Scientist: The target is a bacterial CMP/dCMP-type deaminase domain-containing protein: MNISWDQYFINIAKQVATKSKDPSSQVGCVIVTKDNRPVSFGYNGFVAGCDEHHMTLERPMKYHLVIHAEMNALLFAERNVRGHKFYCTHGPCENCLKHLMQAGVGEIIYDSPGIIKERGTPEQKDAIKRLLLAKNIICRNLNGKSYLEEIF

The starting design is an 81-residue minibinder: GEAEQRFVENAKNNLVAEAQSSFEELKKVGAPGDIKRVDKMLKDFKKFVAGITPERAIEGYDIYVAVMTAINDGLQAAAEQ

Predicted complex (target, then binder):
Amino acid sequence: MNISWDQYFINIAKQVATKSKDPSSQVGCVIVTKDNRPVSFGYNGFVAGCDEHHMTLERPMKYHLVIHAEMNALLFAERNVRGHKFYCTHGPCENCLKHLMQAGVGEIIYDSPGIIKERGTPEQKDAIKRLLLAKNIICRNLNGKSYLEEIF
Amino acid sequence: GEAEQRFVENAKNNLVAEAQSSFEELKKVGAPGDIKRVDKMLKDFKKFVAGITPERAIEGYDIYVAVMTAINDGLQAAAEQ
């Protein structure tokens, strides 16, 4: 018996994450169709092709310079992402969640609730709650437990 | 709050119907065991939604996610043949 498709694509997202140069946060994403065909992937990183001598991974400046894995996966997708499965090593922050929802992804599956559970502010968690309750995109871990259950 | 109240209305007006529609797709192709399990989960979800309050909105969302995940798992298993 082989591994589930959910575990399979999370494993791929983890491999994608290894390309991130951020020593403290390596996030990877994979977008696939409902029948498990590739659409896109992304990891967190600086703008492609920029002169990295002008960049820094030091906090707090890195938060202004680094593009999140979710956003890179969306921006580099050369196919429609609407209705497709979005796999991520970590649960999305409120900003990425907004973009995923606006892009029309059908489902978000993550491995770890990540930074939001560990260090999310009350405001960030409340925004995520408002978004998921207002638009009922499925956002869950590998076991079917919802993101809201995990971060609250 | 208002977000929870509006979720309650959406669950009653839309989410049960969406889950039911997805379950109809599973019934066309799913294994009998998957169909029986999801049938019970969906009945329980409908009962939960009938009495849902804003204070239980997160629980309602979690149950909806569980129902939809079970349906999608059954559809995926059927498609792998």

How does it sit?

Colleague: Binder helices 1 and 3 lie against the target's C-terminal region. Helix 1 meets target K129, R130, L133 and N136. Helix 3 runs from target L148 and F152, across the strand around C139 and R140, to W5. All structures and binding effects here are computed, not measured.

Scientist: Binder N10, in helix 1, hydrogen-bonds to target N136. What does N10→H do?

Colleague: The calculation strongly disfavors it and finds no reliable pose. The bulkier ring may fit poorly beside that target loop, but there are no contacts to confirm this.

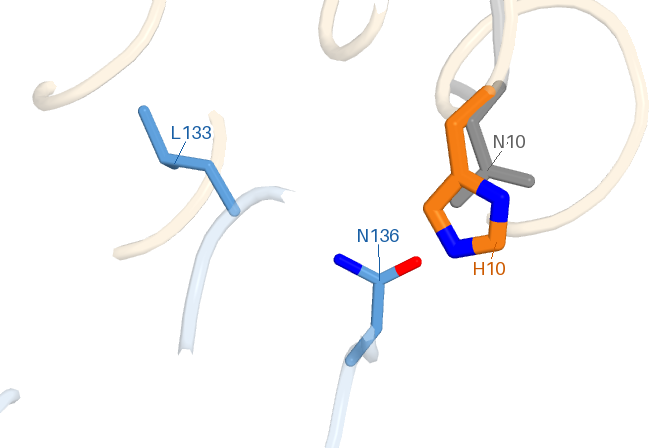
N10→H overlaid on the earlier pose near target L133 and N136, with the old side chain gray, the new one orange and target residues blue. Each close-up shows one of several predicted models, with close polar atoms joined by dashes; the text counts only contacts that most of the models share.

Scientist: V65, in helix 3, rests against target R140 and S146. How about V65→A?

Colleague: That is disfavored. Alanine touches target I138 instead, and its single methyl probably fills less of the space over the strand.

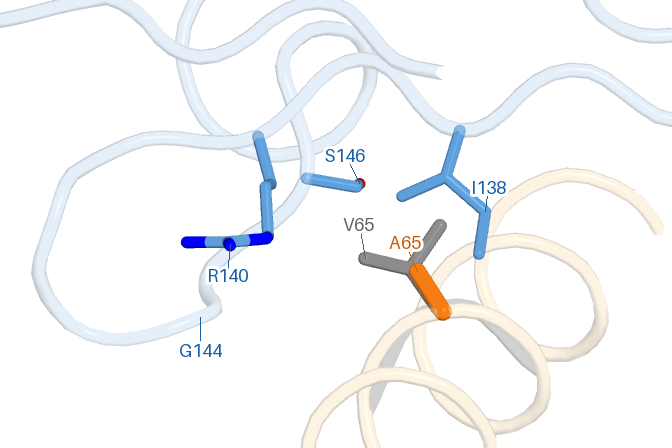
V65→A with target I138, R140 and S146.

Scientist: And F7→Y + Y64→Q? F7 in helix 1 contacts target L133 and N136, while Y64 in helix 3 grazes N136 and I138.

Colleague: The pair is heavily disfavored, with no dependable placement. Either the added hydroxyl at 7 or the lost ring at 64 could be responsible.

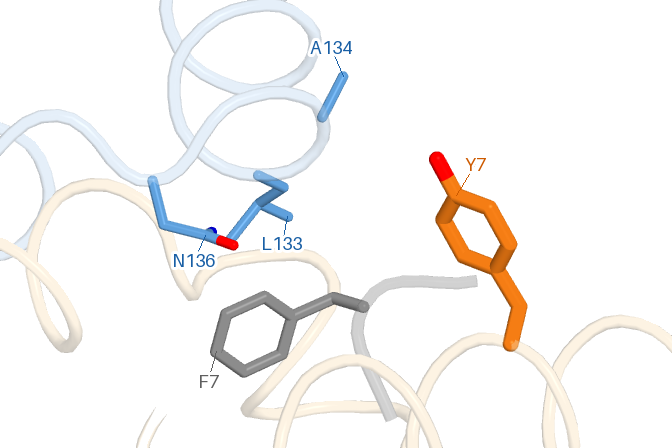
F7→Y overlaid on the earlier pose near target L133, A134 and N136.

Scientist: Take V65→E + Q76→M, changing the valine against target R140 and S146 and the helix 3 glutamine against target W5.

Colleague: Strongly disfavored, and the pose is uncertain. Glutamate might seem a natural partner for arginine, but burying its charge could be costly. The methionine's share is unknown.

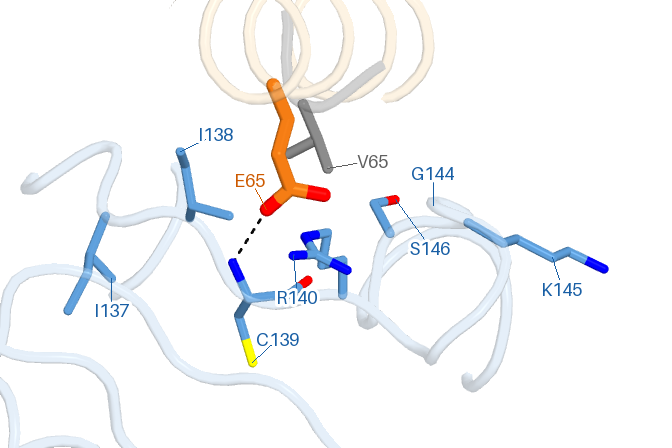
V65→E with target I138, R140 and S146.

Scientist: L15, in helix 1, leans on target N136. What happens with L15→K?

Colleague: The calculation favors it, so this becomes the current lead. Lysine hydrogen-bonds to target N136 and the backbone of L132 and L133. Its amine probably caps the end of that target helix, where carbonyl oxygens lack partners. Binder F7, A11 and N14 gain contacts, while E4 loses its salt bridge to target K129, N10 its bond to N136, and Y61 its contact with L133.

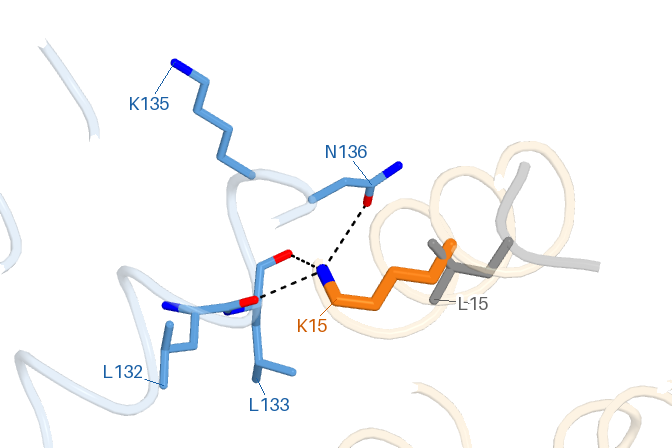
L15→K with target L132, L133 and N136.

Scientist: Could K15→Q stand in for those three hydrogen bonds?

Colleague: It is sharply disfavored against the current lead. Glutamine keeps the bond to target N136 but loses both backbone bonds, suggesting that lysine's reach and charge matter.

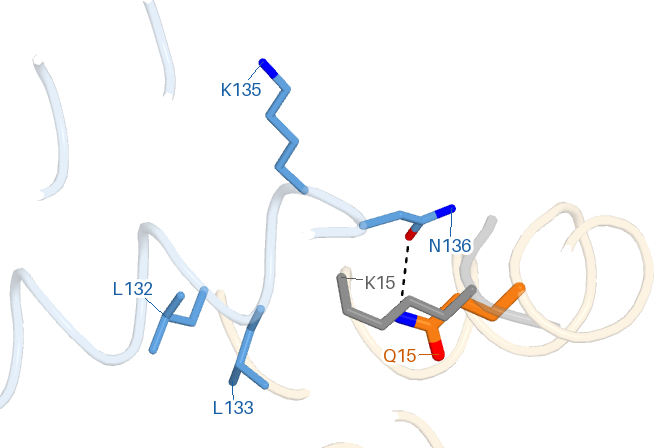
K15→Q with target L132, L133 and N136.

Scientist: Y61, in helix 3, sits against target L132, S146 and L148 and hydrogen-bonds to the backbone of I137 and C139. What about Y61→F?

Colleague: The calculation strongly disfavors it and cannot place the binder reliably. Only the hydroxyl is removed, so its bonds to the target backbone likely anchor the ring.

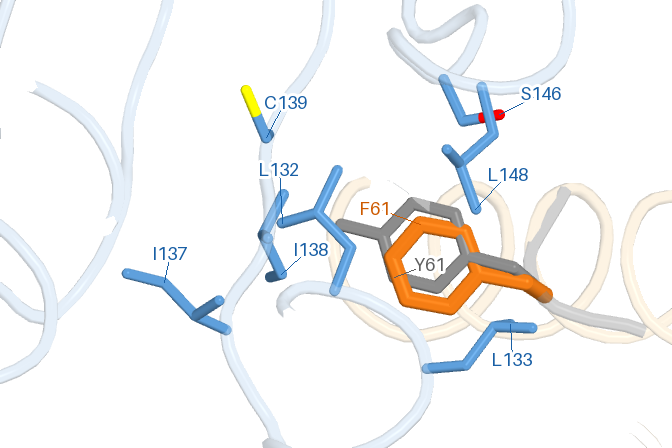
Y61→F with target L132, I137, C139 and L148.

Scientist: Consider F7→G + N14→L in helix 1. F7 now contacts target L133 and A134, and N14 has a backbone hydrogen bond with target N136.

Colleague: This design is disfavored. The backbone bond survives with leucine, but glycine makes no lasting contact and binder A11 leaves target L133. Lost nonpolar packing is plausible, though neither swap is isolated.

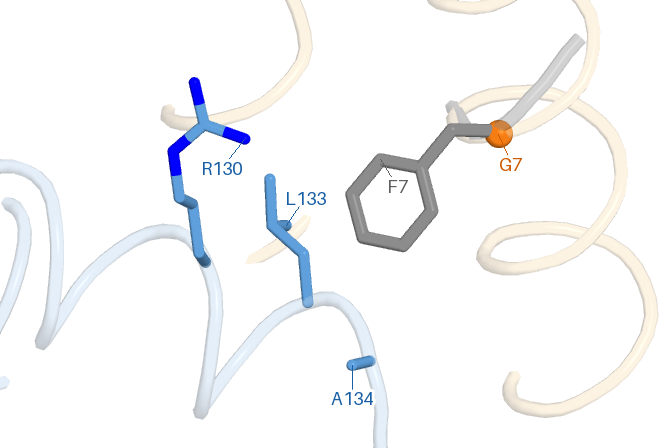
F7→G with target R130, L133 and A134.

Scientist: E18, also in helix 1, touches and hydrogen-bonds to target N136. How does E18→G fare?

Colleague: The calculation is about neutral, and the current lead stays. Glycine only brushes N136 and binder Y64 loses target I138, while binder K15 gains a bond to the backbone of target K135. That may compensate, or the glutamate may contribute little.

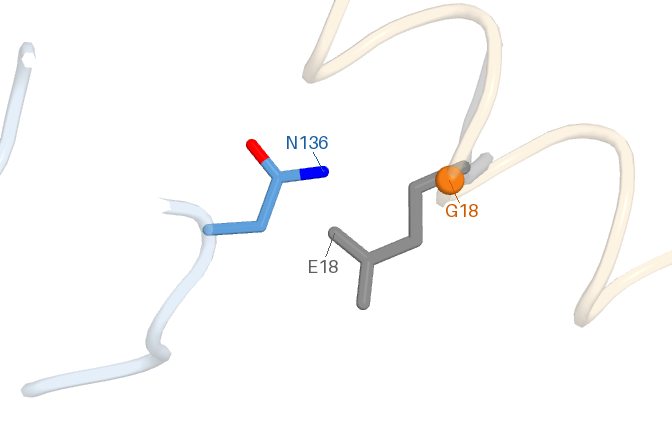
E18→G with target N136.

Scientist: V65 now lies against target I138, R140 and S146. What of V65→Q?

Colleague: It is heavily disfavored, with no trustworthy pose. A longer polar side chain probably suits this spot less than a compact nonpolar one.

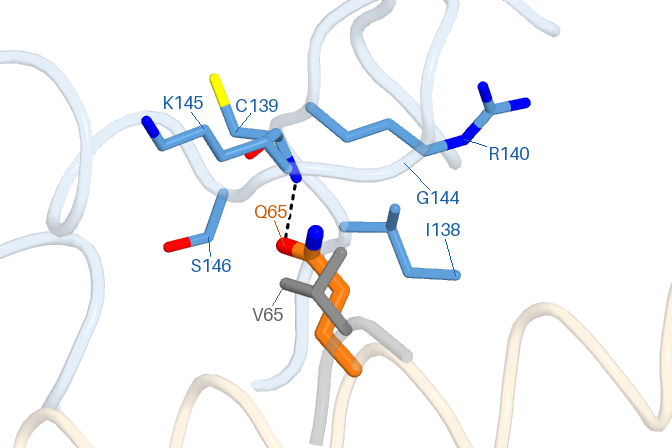
V65→Q with target I138, R140 and S146.

Scientist: How about Y64→A + E80→K? Y64 now covers target I138 and hydrogen-bonds to the I137 backbone. E80, at the end of helix 3, hydrogen-bonds to target W5.

Colleague: Together they are strongly disfavored and leave the pose unresolved. Alanine has no ring or hydroxyl, and lysine cannot accept a hydrogen bond from tryptophan. Either could matter.

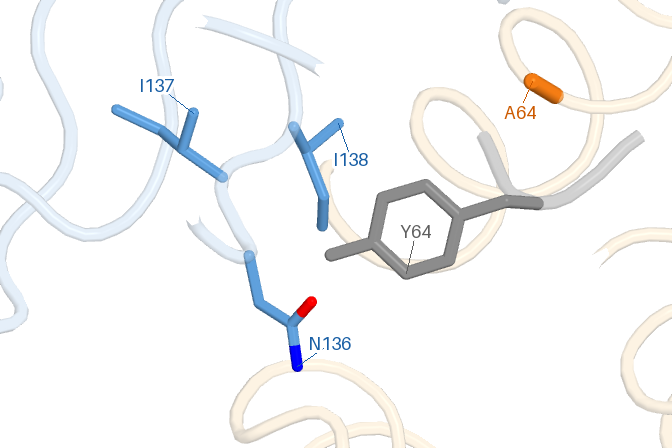
Y64→A overlaid on the earlier pose near target N136, I137 and I138.

Scientist: Binder F7 and A11 both touch target L133, and F7 also reaches A134. What does F7→A + A11→L give?

Colleague: A design the calculation disfavors by a wide margin. A7 keeps only L133, and L11 finds no stable contact. Binder E4 regains target K129 and Y61 regains L133, hinting that exchanging large and small side chains shifts the binder.

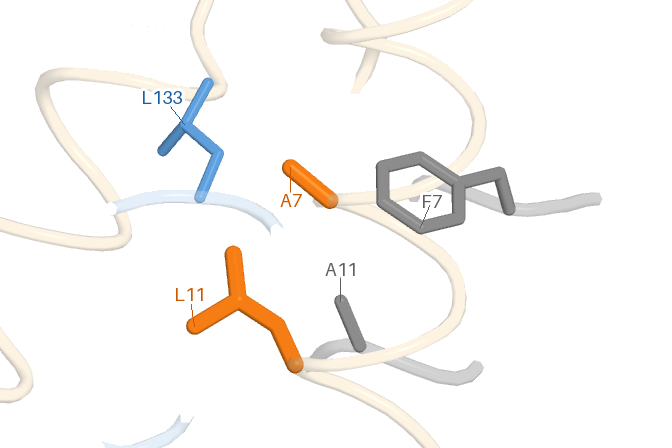
F7→A + A11→L near target L133, with the old binder overlaid on the new pose.

Scientist: And K15→I + Y61→E, at the lysine bonded to the target's helix end and the tyrosine bonded to its I137 and C139 backbone?

Colleague: Strongly disfavored, without a credible pose. Isoleucine's side chain cannot hydrogen-bond, and glutamate puts a charge among target leucines. Their separate costs are unknown.

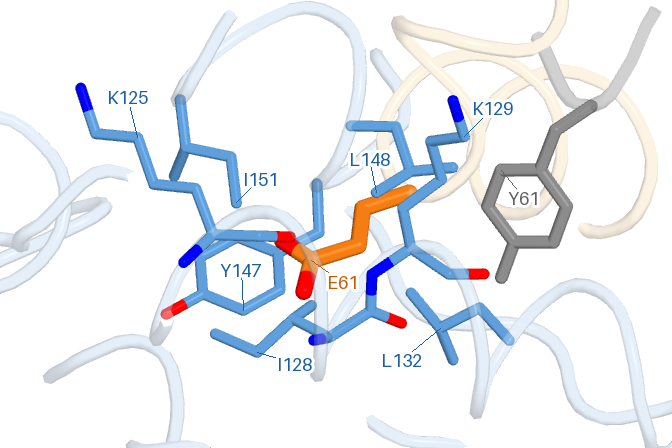
Y61→E overlaid on the earlier pose near target K129, L132 and L148.

Scientist: What about Y64→E + E80→A, changing the contacts with target I137, I138 and W5?

Colleague: The calculation sharply disfavors this too, and the placement is uncertain. Glutamate is probably a poor cover for isoleucine, but the bond to W5 is removed at the same time.

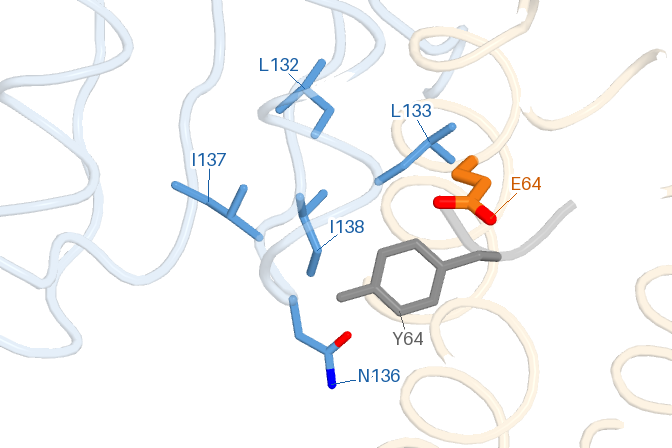
Y64→E overlaid on the earlier pose near target N136, I137 and I138.

Scientist: Then Y64→L alone, a nonpolar replacement for the ring over target I137 and I138?

Colleague: It is strongly disfavored. Leucine holds no lasting contact. In helix 1, binder F7, A11 and N14 lose contacts, while A3 and E4 return to target R130 and K129. Tyrosine's ring and hydroxyl may therefore help position the whole binder.

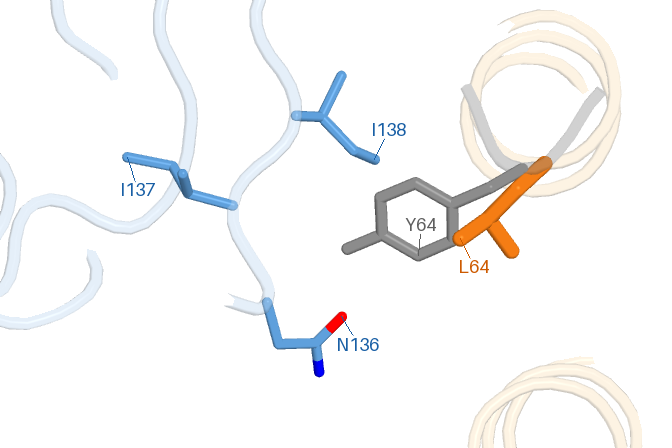
Y64→L with target N136, I137 and I138.

Scientist: K12, in helix 1, has no consistent contact with the target. Does K12→E matter?

Colleague: It is favored by the calculation and joins K15 in the current lead. Glutamate only grazes target L133, and binder Y64 gains packing against I137. These contacts explain little, though a negative charge may suit the nearby target K129 and R130.

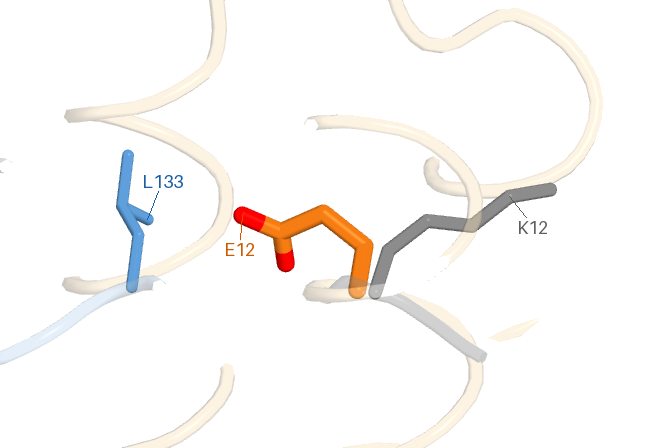
K12→E with target L133.

Scientist: How does V65→A do in this background, with valine against target I138, R140 and S146?

Colleague: Here it is heavily disfavored, more than before. Alanine merely skims I138 and S146 and loses R140, again suggesting that it is too small.

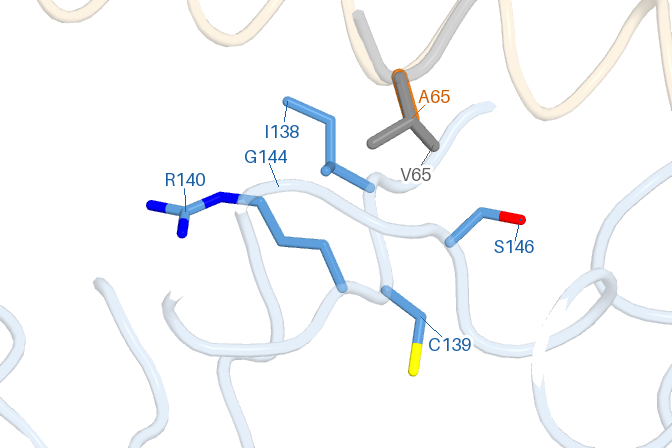
V65→A with target I138, R140 and S146.

Scientist: Take N10→D + D62→S. N10 now has no stable target contact. D62, in helix 3, hydrogen-bonds to target S146 and lies against the like-charged E149.

Colleague: The calculation favors the pair, and both are carried forward. Serine keeps the S146 bond without the contact with E149, D10 stays off the target, and binder K15 gains packing against target L133. Relief of charge repulsion is a likely reason, but neither swap is seen alone.

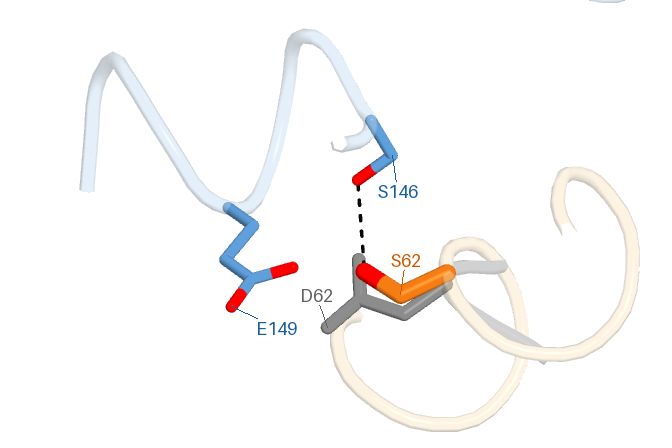
D62→S with target S146 and E149.

Scientist: Which design is best overall?

Colleague: The one carrying N10→D + K12→E + L15→K + D62→S. It is strongly favored over the start, with a confidently predicted interface: GEAEQRFVEDAENNKVAEAQSSFEELKKVGAPGDIKRVDKMLKDFKKFVAGITPERAIEGYSIYVAVMTAINDGLQAAAEQ

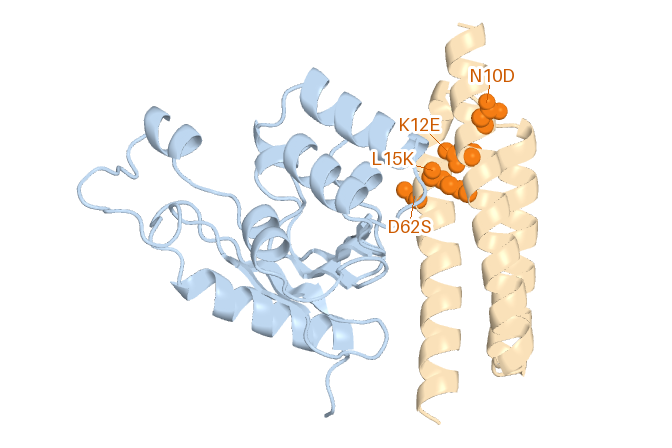
The final complex, with the target pale blue, the binder pale orange and side chains that differ from the start as orange spheres.

Scientist: So what does this target want from a binder?

Colleague: The predictions favor side chains that satisfy its exposed backbone, surrounded by close nonpolar packing. That means lysine at binder position 15 for the helix end at target L132 and L133, tyrosine at 61 for the I137 and C139 backbone, and tyrosine at 64 for I137 and I138. Position 65 is best with valine's compact bulk against target I138, R140 and S146.

On thinner evidence from paired swaps, they favor keeping binder F7 and A11 against target L133, and a small neutral hydrogen-bonding residue at 62 beside target S146 and E149. Glutamate is preferred to lysine at 12, while binder E18 seems dispensable. Binder I58, M68, T69 and E80 also make contact, but none is varied alone.

The changes to avoid are removing the hydroxyl at 61, putting a shorter or neutral residue at 15, replacing the tyrosine at 64 with a nonaromatic side chain, and either shrinking 65 or making it long and polar.